Interviewer: What surface does this nanobody cover on its target, an Arm DNA-binding domain-containing protein from Bacteroidaceae?

The target sequence is MKTNRSTFSILFYPNTSKIKKSGACPIVGRITVDGKNTTFSTGLEIMPDDWDNQTGTAKGQSKESVTINKQIEKLRNEISSHYNNMVQ

The starting nanobody is QVQLQESGGGLVQAGGSLRLSCAASGTIFLVLRMGWYRQAPGKERELVAGITLSSGTKYADSVKGRFTISRDNAKNTVYLQMNSLKPEDTAVYYCAVSESDADDLGEPYDYWGQGTQVTVSS

Here is the predicted structure of the unmutated complex.
Amino acid sequence: MKTNRSTFSILFYPNTSKIKKSGACPIVGRITVDGKNTTFSTGLEIMPDDWDNQTGTAKGQSKESVTINKQIEKLRNEISSHYNNMVQ
Amino acid sequence: QVQLQESGGGLVQAGGSLRLSCAASGTIFLVLRMGWYRQAPGKERELVAGITLSSGTKYADSVKGRFTISRDNAKNTVYLQMNSLKPEDTAVYYCAVSESDADDLGEPYDYWGQGTQVTVSS
């Protein structure tokens, strides 16, 4: 017997189909709630080689990577907080 | 049903400040674009400011440097800080929101508030 619970996930990834002339890709966020997807632009960009697909974060400890990961974490926390407020 | 709760309007003397807020609730999951429009009597409604989920902004030229849009994504709430108010800022201010992302913050919005009156006396 399984309980029905609302589901929520958020994934960040570089959109490699929109590589800029610099070689950087825009980072997109995908929110999935109960199987329904919504995507949005983060306003951030990264070289694909600098992205870790397994963790969904920028690699390394450079200023650029730390800044990107801080901004992604901020977005994740804010959106997760909104979801949690809705389900309560 | 989507509900938009606007607040913060009122009467203020020229040079004063007001802070508008608008919270989106109801059956809307997440607001990707939020904006403030205004309409003075006899004039067309105009975009005052818009903001994306990632805090990209756009402002009307007439308010740049005086107005600041911000948002609280956890609350699906948008704010408009209006400083150095002038009599020509007098209008009904409307909150507008969309569940669709767009590069142009002036693209059509899905949901609109009932409006809040801002009156700036000289």

Designer: It covers strands and a neighbouring helix. Numbering sequentially along each chain, the binder's CDR1 loop reaches target Val33, Thr38 and Phe40 on the strands and Ile79, His82, Tyr83 and Met86 on the helix. CDR2 and CDR3 meet the target around Phe40 and Ser41. All the structures and effects here are computed, and none is confirmed by experiment.

Interviewer: Take the binder with valine in place of Leu30, arginine in place of Leu53 and alanine in place of Ser54.

Designer: Leu30 rests on target Ile79 and His82, Leu53 on Phe40, and Ser54 hydrogen-bonds to the backbone of Ser41 and Thr42. Predicted binding is sharply reduced, with no reliable pose. A shortened side chain and a charge on a hydrophobic patch are both plausible causes.

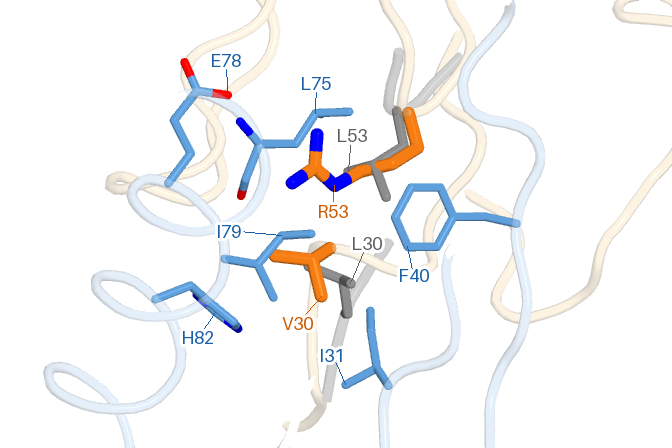
Valine at 30 and arginine at 53, overlaid on the earlier pose near target Phe40, Ile79 and His82, with old side chains gray, new ones orange and target residues blue. Here and below, any dashes link polar atoms that lie close in one sampled model; the description keeps to bonds found in a majority of the models.

Interviewer: What about proline in place of Phe29 and glutamate in place of Asp101?

Designer: Phe29 contacts target Val33, His82, Tyr83 and Met86, and its backbone hydrogen-bonds to His82. Asp101, in CDR3, lies against Phe40 and bonds to the Ser41 backbone. The mutant ranks lower, and its placement is uncertain. Proline removes the aromatic ring and constrains the loop, which may contribute.

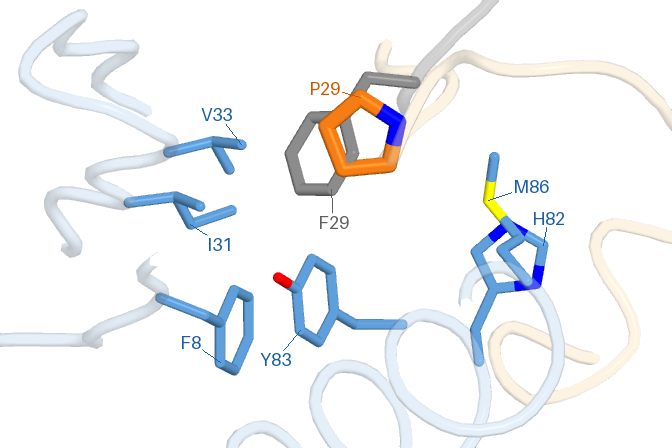
Proline at 29 with target Val33, His82, Tyr83 and Met86.

Interviewer: And tyrosine in place of both Phe29 and Leu32?

Designer: Phe29 bridges strand and helix, while Leu32 sits on target Thr38 and Phe40. This is expected to hurt badly, and no convincing pose emerges. A buried hydroxyl at 29 or crowding at 32 could be responsible.

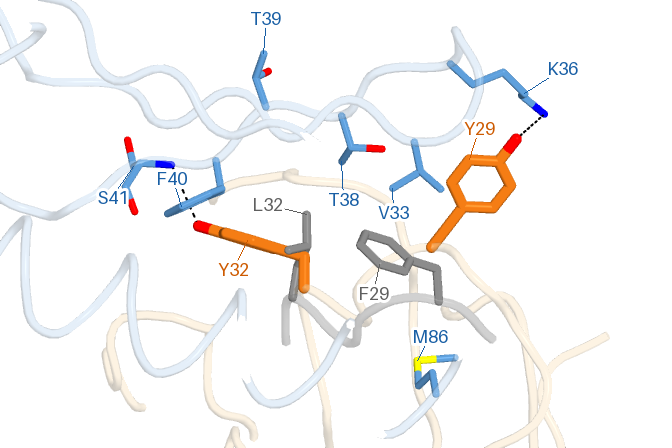
Tyrosines at 29 and 32 with target Val33, Thr38 and Phe40.

Interviewer: Suppose it's isoleucine in place of Phe29, again with tyrosine in place of Leu32?

Designer: The same CDR1 contacts are at stake. Predicted binding is reduced, without a dependable pose. Isoleucine keeps position 29 hydrophobic, so perhaps shape matters there, or the shared tyrosine fits poorly.

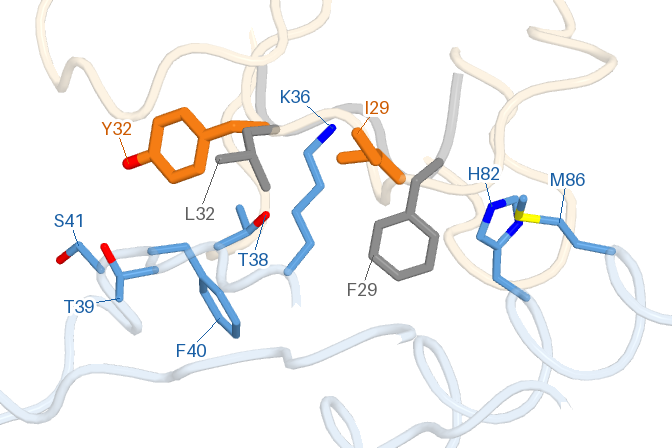
Isoleucine at 29 and tyrosine at 32, overlaid on the earlier pose near target Thr38, Phe40 and His82.

Interviewer: How about serine in place of Phe29 and isoleucine in place of Asp101?

Designer: Those hold the target's Val33 patch and Ser41 backbone, respectively. The mutant ranks far lower and cannot be placed with confidence. Serine offers little hydrophobic surface and isoleucine's side chain cannot hydrogen-bond, so both sites may suffer.

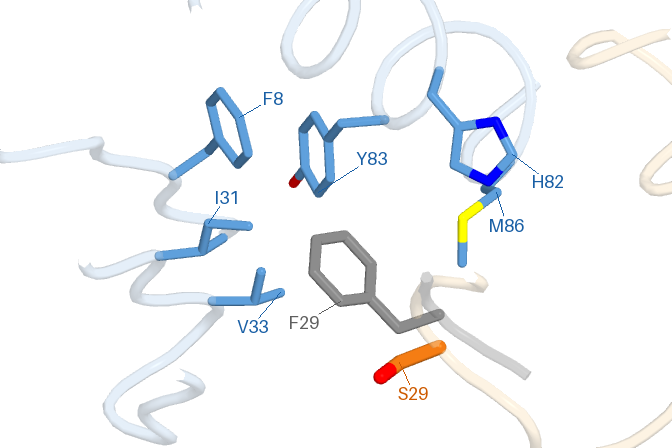
Serine at 29 with target Val33, His82, Tyr83 and Met86.

Interviewer: What happens with isoleucine in place of Leu53 and alanine in place of Ser54?

Designer: In CDR2, Leu53 touches target Phe40, and Ser54 contacts Thr42 besides making its backbone bonds. The pair is predicted to boost binding and becomes the working design. Ile53 reaches Ile79 as well as Phe40, while Ala54 stays against Thr42 without the bonds. Better hydrophobic packing seems to outweigh their loss.

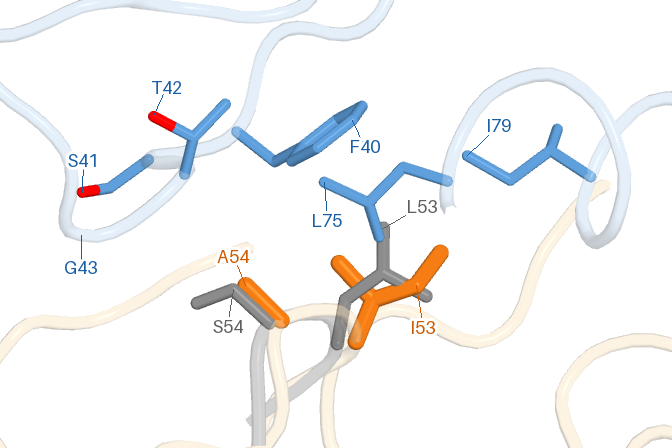
Isoleucine at 53 and alanine at 54 with target Phe40, Thr42 and Ile79.

Interviewer: From there, tyrosine in place of Ile28 and leucine in place of Ala54?

Designer: Ile28, in CDR1, only grazes target Met86, and Ala54 rests on Thr42. Predicted binding drops steeply, with no trustworthy pose. Leucine may be too bulky beside Thr42, though this pair alone cannot show that.

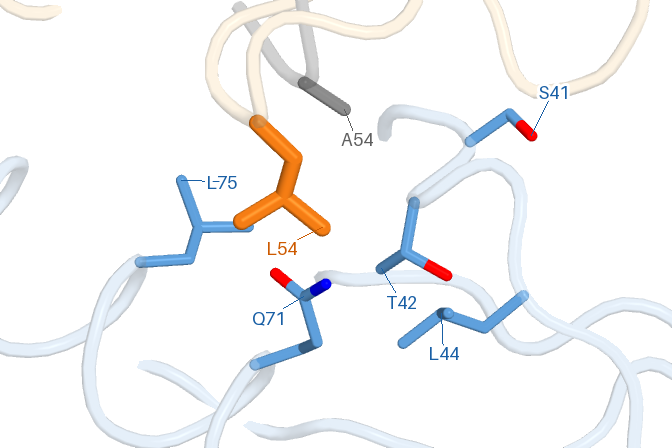
Leucine at 54 with target Ser41, Thr42 and Leu75.

Interviewer: And leucine in place of Ile53, with valine in place of Ser55?

Designer: Ile53 spans target Phe40 and Ile79, while Ser55 has no consistent partner. This ranks lower. Leucine keeps both contacts, valine finds none, and binder Phe29 gains target Ile31, so the contacts don't explain the decline.

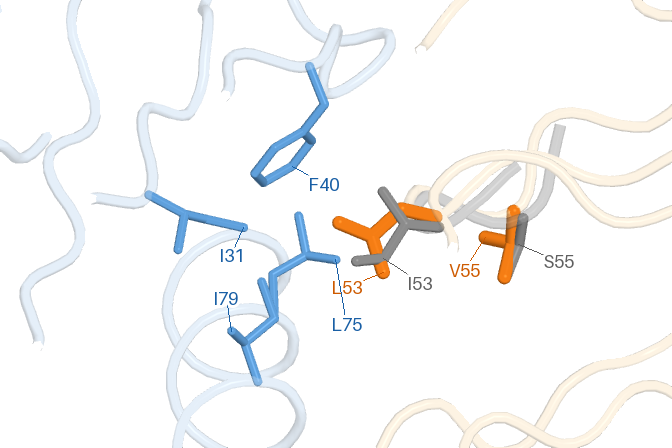
Leucine at 53 and valine at 55 with target Phe40 and Ile79.

Interviewer: What of arginine in place of Phe29 and tryptophan in place of Leu32?

Designer: In the working design, Phe29 leans on target Val33, and Leu32 on Thr38 and Phe40. These changes are predicted to diminish binding greatly, leaving the pose unresolved. Charge beside Val33 or a large ring at 32 may be hard to accommodate.

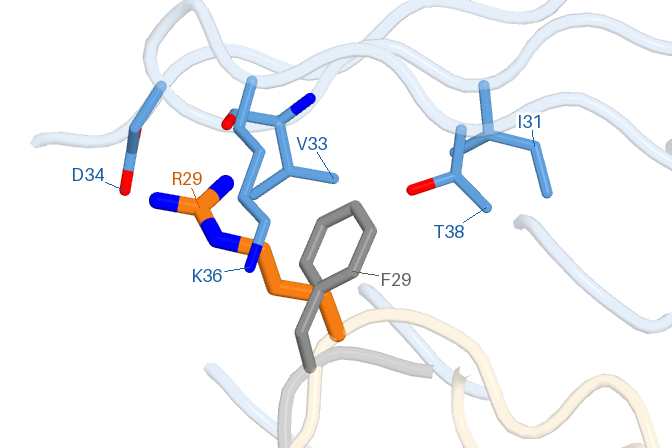
Arginine at 29, overlaid on the earlier pose near target Ile31, Val33 and Lys36.

Interviewer: Consider leucine in place of Ile53 with aspartate in place of Glu99.

Designer: Ile53 has its two hydrophobic partners, and Glu99 in CDR3 just brushes target Thr38. Predicted binding is reduced. Aspartate still brushes Thr38, but leucine touches only Phe40. Both mutants restoring leucine fall behind, suggesting that isoleucine's branching fits better, although neither isolates it.

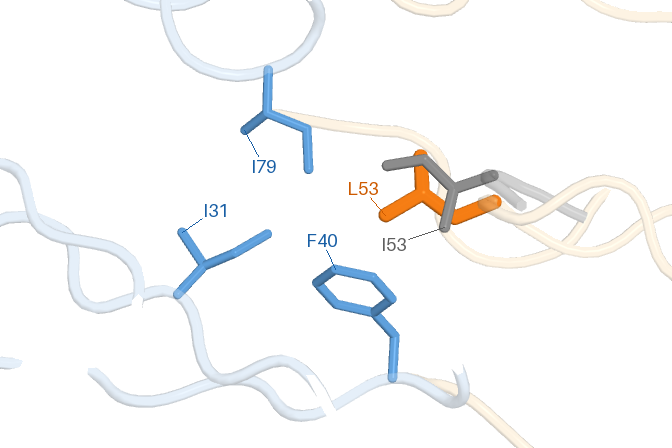
Leucine at 53 with target Ile31, Phe40 and Ile79.

Interviewer: How about arginine in place of Ile28, tyrosine in place of Phe29 and serine in place of Leu32?

Designer: Ile28 skims target Met86, Phe29 meets Val33, and Leu32 covers Thr38 and Phe40. The mutant ranks much lower, with no credible pose. CDR1 becomes more polar at three positions, which probably suits this largely hydrophobic surface poorly.

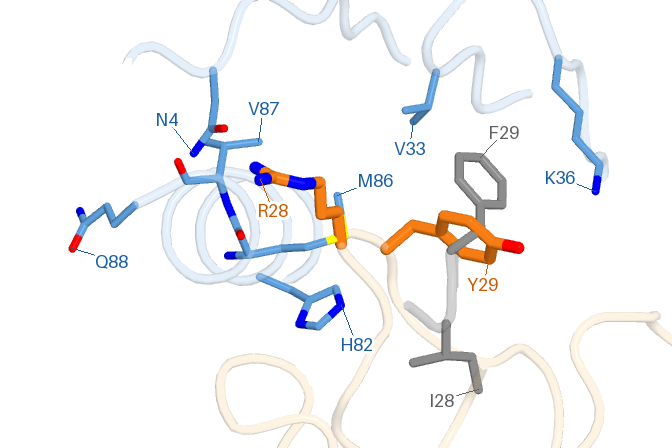
Arginine at 28 and tyrosine at 29, overlaid on the earlier pose near target Val33 and Met86.

Interviewer: And tryptophan in place of Leu30, with isoleucine in place of Leu32?

Designer: Leu30 now touches just target Ile31, while Leu32 lies on Thr38 and Phe40. Predicted binding is improved, making this the working design. Trp30 reaches Phe8, Ile31, Val33, Ile79, His82, Tyr83 and Met86. Ile32 keeps leucine's partners, and binder Glu99 gains a backbone hydrogen bond with target Thr38. The broad ring filling the space between strands and helix is the likeliest reason, though the changes come together.

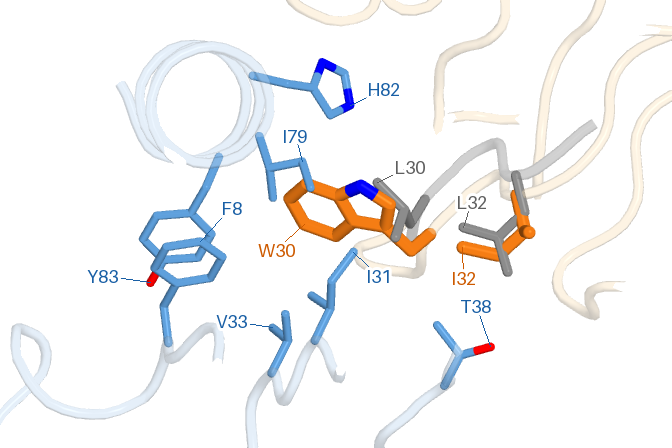
Tryptophan at 30 and isoleucine at 32 with target Phe8, Ile31, Thr38, Ile79 and Tyr83.

Interviewer: What about threonine in place of Ile28 and asparagine in place of Asp101?

Designer: Ile28 has no lasting contact now, while Asp101 meets target Phe40 and the Ser41 backbone. This is expected to hurt. Asparagine keeps both contacts and threonine makes none. Target Met86 passes from binder Trp30 to Phe29, which also gains Tyr83. That shift or the lost charge might matter.

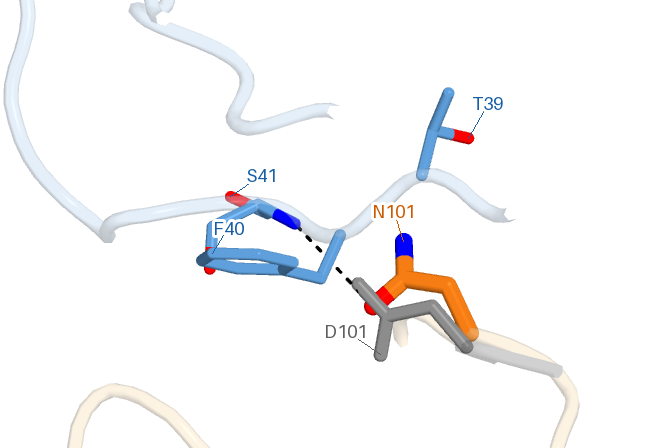
Asparagine at 101 with target Thr39, Phe40 and Ser41.

Interviewer: Then asparagine in place of Ser100 and histidine in place of Asp101?

Designer: Ser100 lightly touches target Thr38, next to Asp101 and its hold on Phe40 and Ser41. Predicted binding is greatly reduced. Histidine touches Ser41 but loses the hydrogen bond and Phe40, Asn100 has no stable partner, and Trp30 loses target Met86. Giving up the backbone bond is a likely cost.

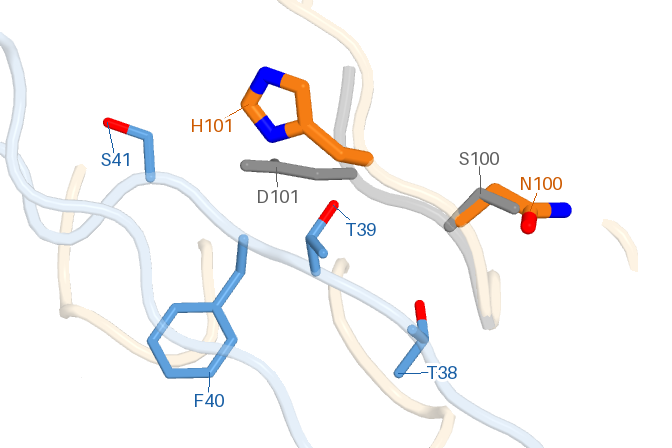
Asparagine at 100 and histidine at 101 with target Thr38, Phe40 and Ser41.

Interviewer: And tyrosine in place of Ile28, alongside asparagine in place of Ser100?

Designer: Ile28 is essentially free, and Ser100 only grazes target Thr38. Predicted binding is about unchanged, so the working design stays. Tyrosine skims target Val33, Asp34 and Met86, and asparagine skims Thr38. Their apparent tolerance points toward Leu54 and His101 as the problems in the earlier pairings.

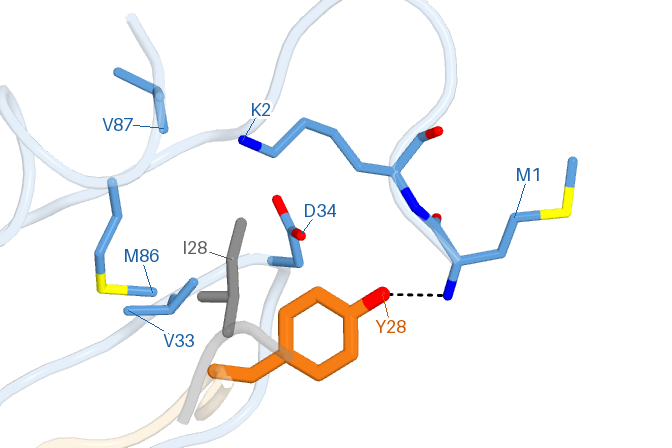
Tyrosine at 28 with target Val33, Asp34 and Met86.

Interviewer: What about asparagine in place of Gly56, glutamate in place of Asp101 and asparagine in place of Asp104?

Designer: Of these, only Asp101 steadily engages the target, at Phe40 and Ser41. The mutant ranks lower. Glutamate preserves those contacts, Asn56 brushes Ser41 and Gly43, Asn104 stays free, and Trp30 loses Met86. Glutamate's extra length may strain the fit, but the contacts give no clear explanation.

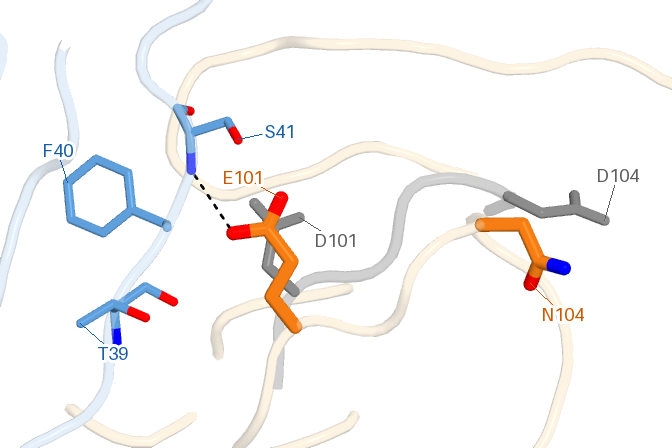
Glutamate at 101 and asparagine at 104 with target Thr39, Phe40 and Ser41.

Interviewer: Take asparagine in place of both Thr52 and Gly56, with arginine in place of Ser100.

Designer: Neither CDR2 residue has a steady partner, and Ser100 skims target Thr38. The trio is expected to help and becomes the working design. Both asparagines hydrogen-bond to the Ser41 backbone, while arginine grazes Asn37 and Thr38. Binder Ala54 gains target Phe40, and binder Asp103 forms a salt bridge with target Lys18. These additions seem to outweigh Trp30 losing Met86 and framework residues Ala74 and Asn76 losing contacts with target His82.

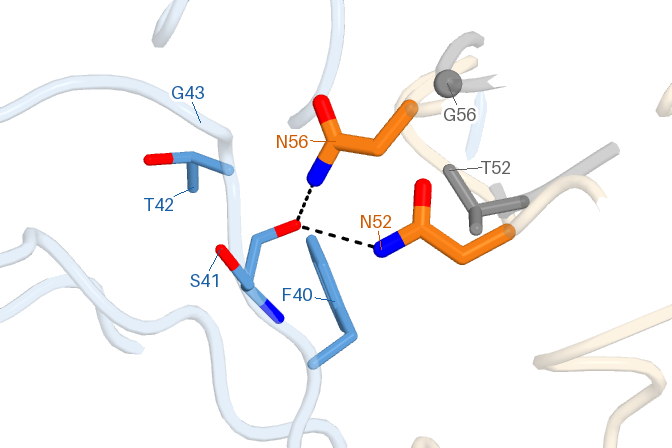
Asparagines at 52 and 56 with target Phe40, Ser41 and Thr42.

Interviewer: How about glutamate in place of Trp30, leucine in place of Ile53 and aspartate in place of Asn56?

Designer: Trp30 fills the hydrophobic pocket, Ile53 spans target Phe40 and Ile79, and Asn56 bonds to Ser41. Predicted binding falls heavily, and the pose is undetermined. Burying a charge at 30 is probably costly, and aspartate lacks asparagine's hydrogen-bond donor.

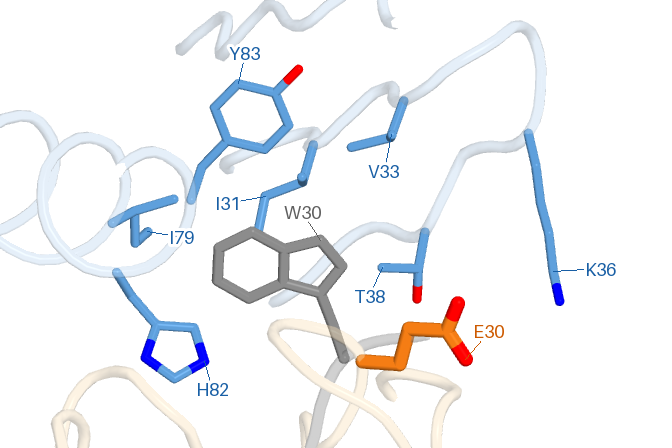
Glutamate at 30, overlaid on the earlier pose near target Ile31, Ile79 and Tyr83.

Interviewer: And leucine in place of Phe29, isoleucine in place of Ala54 and glycine in place of Arg100?

Designer: Phe29 now lies along target Val33, Lys36, Asn37 and Thr38. Ala54 meets Phe40, Thr42 and Leu75, and Arg100 grazes Asn37 and Thr38. This ranks far lower. Leu29 touches only Ile31, Ile54 keeps alanine's partners, and glycine skims Thr38. Binder Asn76 regains target His82, but Asn52's hydrogen bond and Asp103's salt bridge disappear, suggesting that the loops shift.

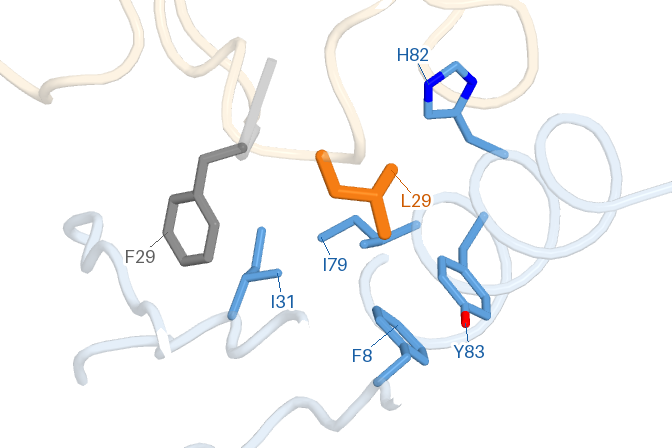
Leucine at 29 near target Phe8, Ile31 and Tyr83, with the old binder overlaid on the new pose.

Interviewer: Which design comes out best overall?

Designer: The working design with Trp30, Ile32, Asn52, Ile53, Ala54, Asn56 and Arg100. It ranks far above the start, and its predicted interface is moderately confident.

Its sequence is QVQLQESGGGLVQAGGSLRLSCAASGTIFWVIRMGWYRQAPGKERELVAGINIASNTKYADSVKGRFTISRDNAKNTVYLQMNSLKPEDTAVYYCAVSERDADDLGEPYDYWGQGTQVTVSS

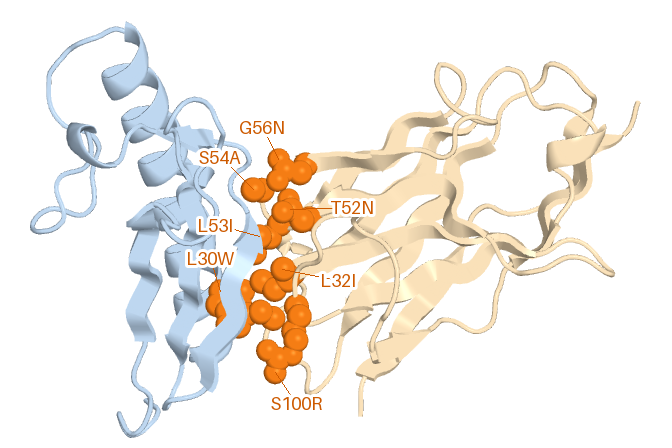
The final complex, with the target pale blue, the binder pale orange and changed side chains as orange spheres.

Interviewer: So what does this target want from a binder?

Designer: The predictions favor hydrophobic packing bordered by polar bonds. In CDR1, that means phenylalanine at 29 along the strands, tryptophan at 30 among target Phe8, Ile31, Ile79, His82 and Tyr83, and an aliphatic residue at 32 over Thr38 and Phe40. In CDR2, they favor isoleucine at 53 and a small alanine at 54 against Phe40.

Binder Asn52, Asn56 and Asp101 supply hydrogen bonds to the target's Ser41 backbone, while binder Glu99 and Asp103 pair with target Lys36 and Lys18. The predictions argue against replacing Phe29 or Asp101, putting charge at 30 or 53, or adding bulk at 32 or 54, though all of that evidence comes from combined changes.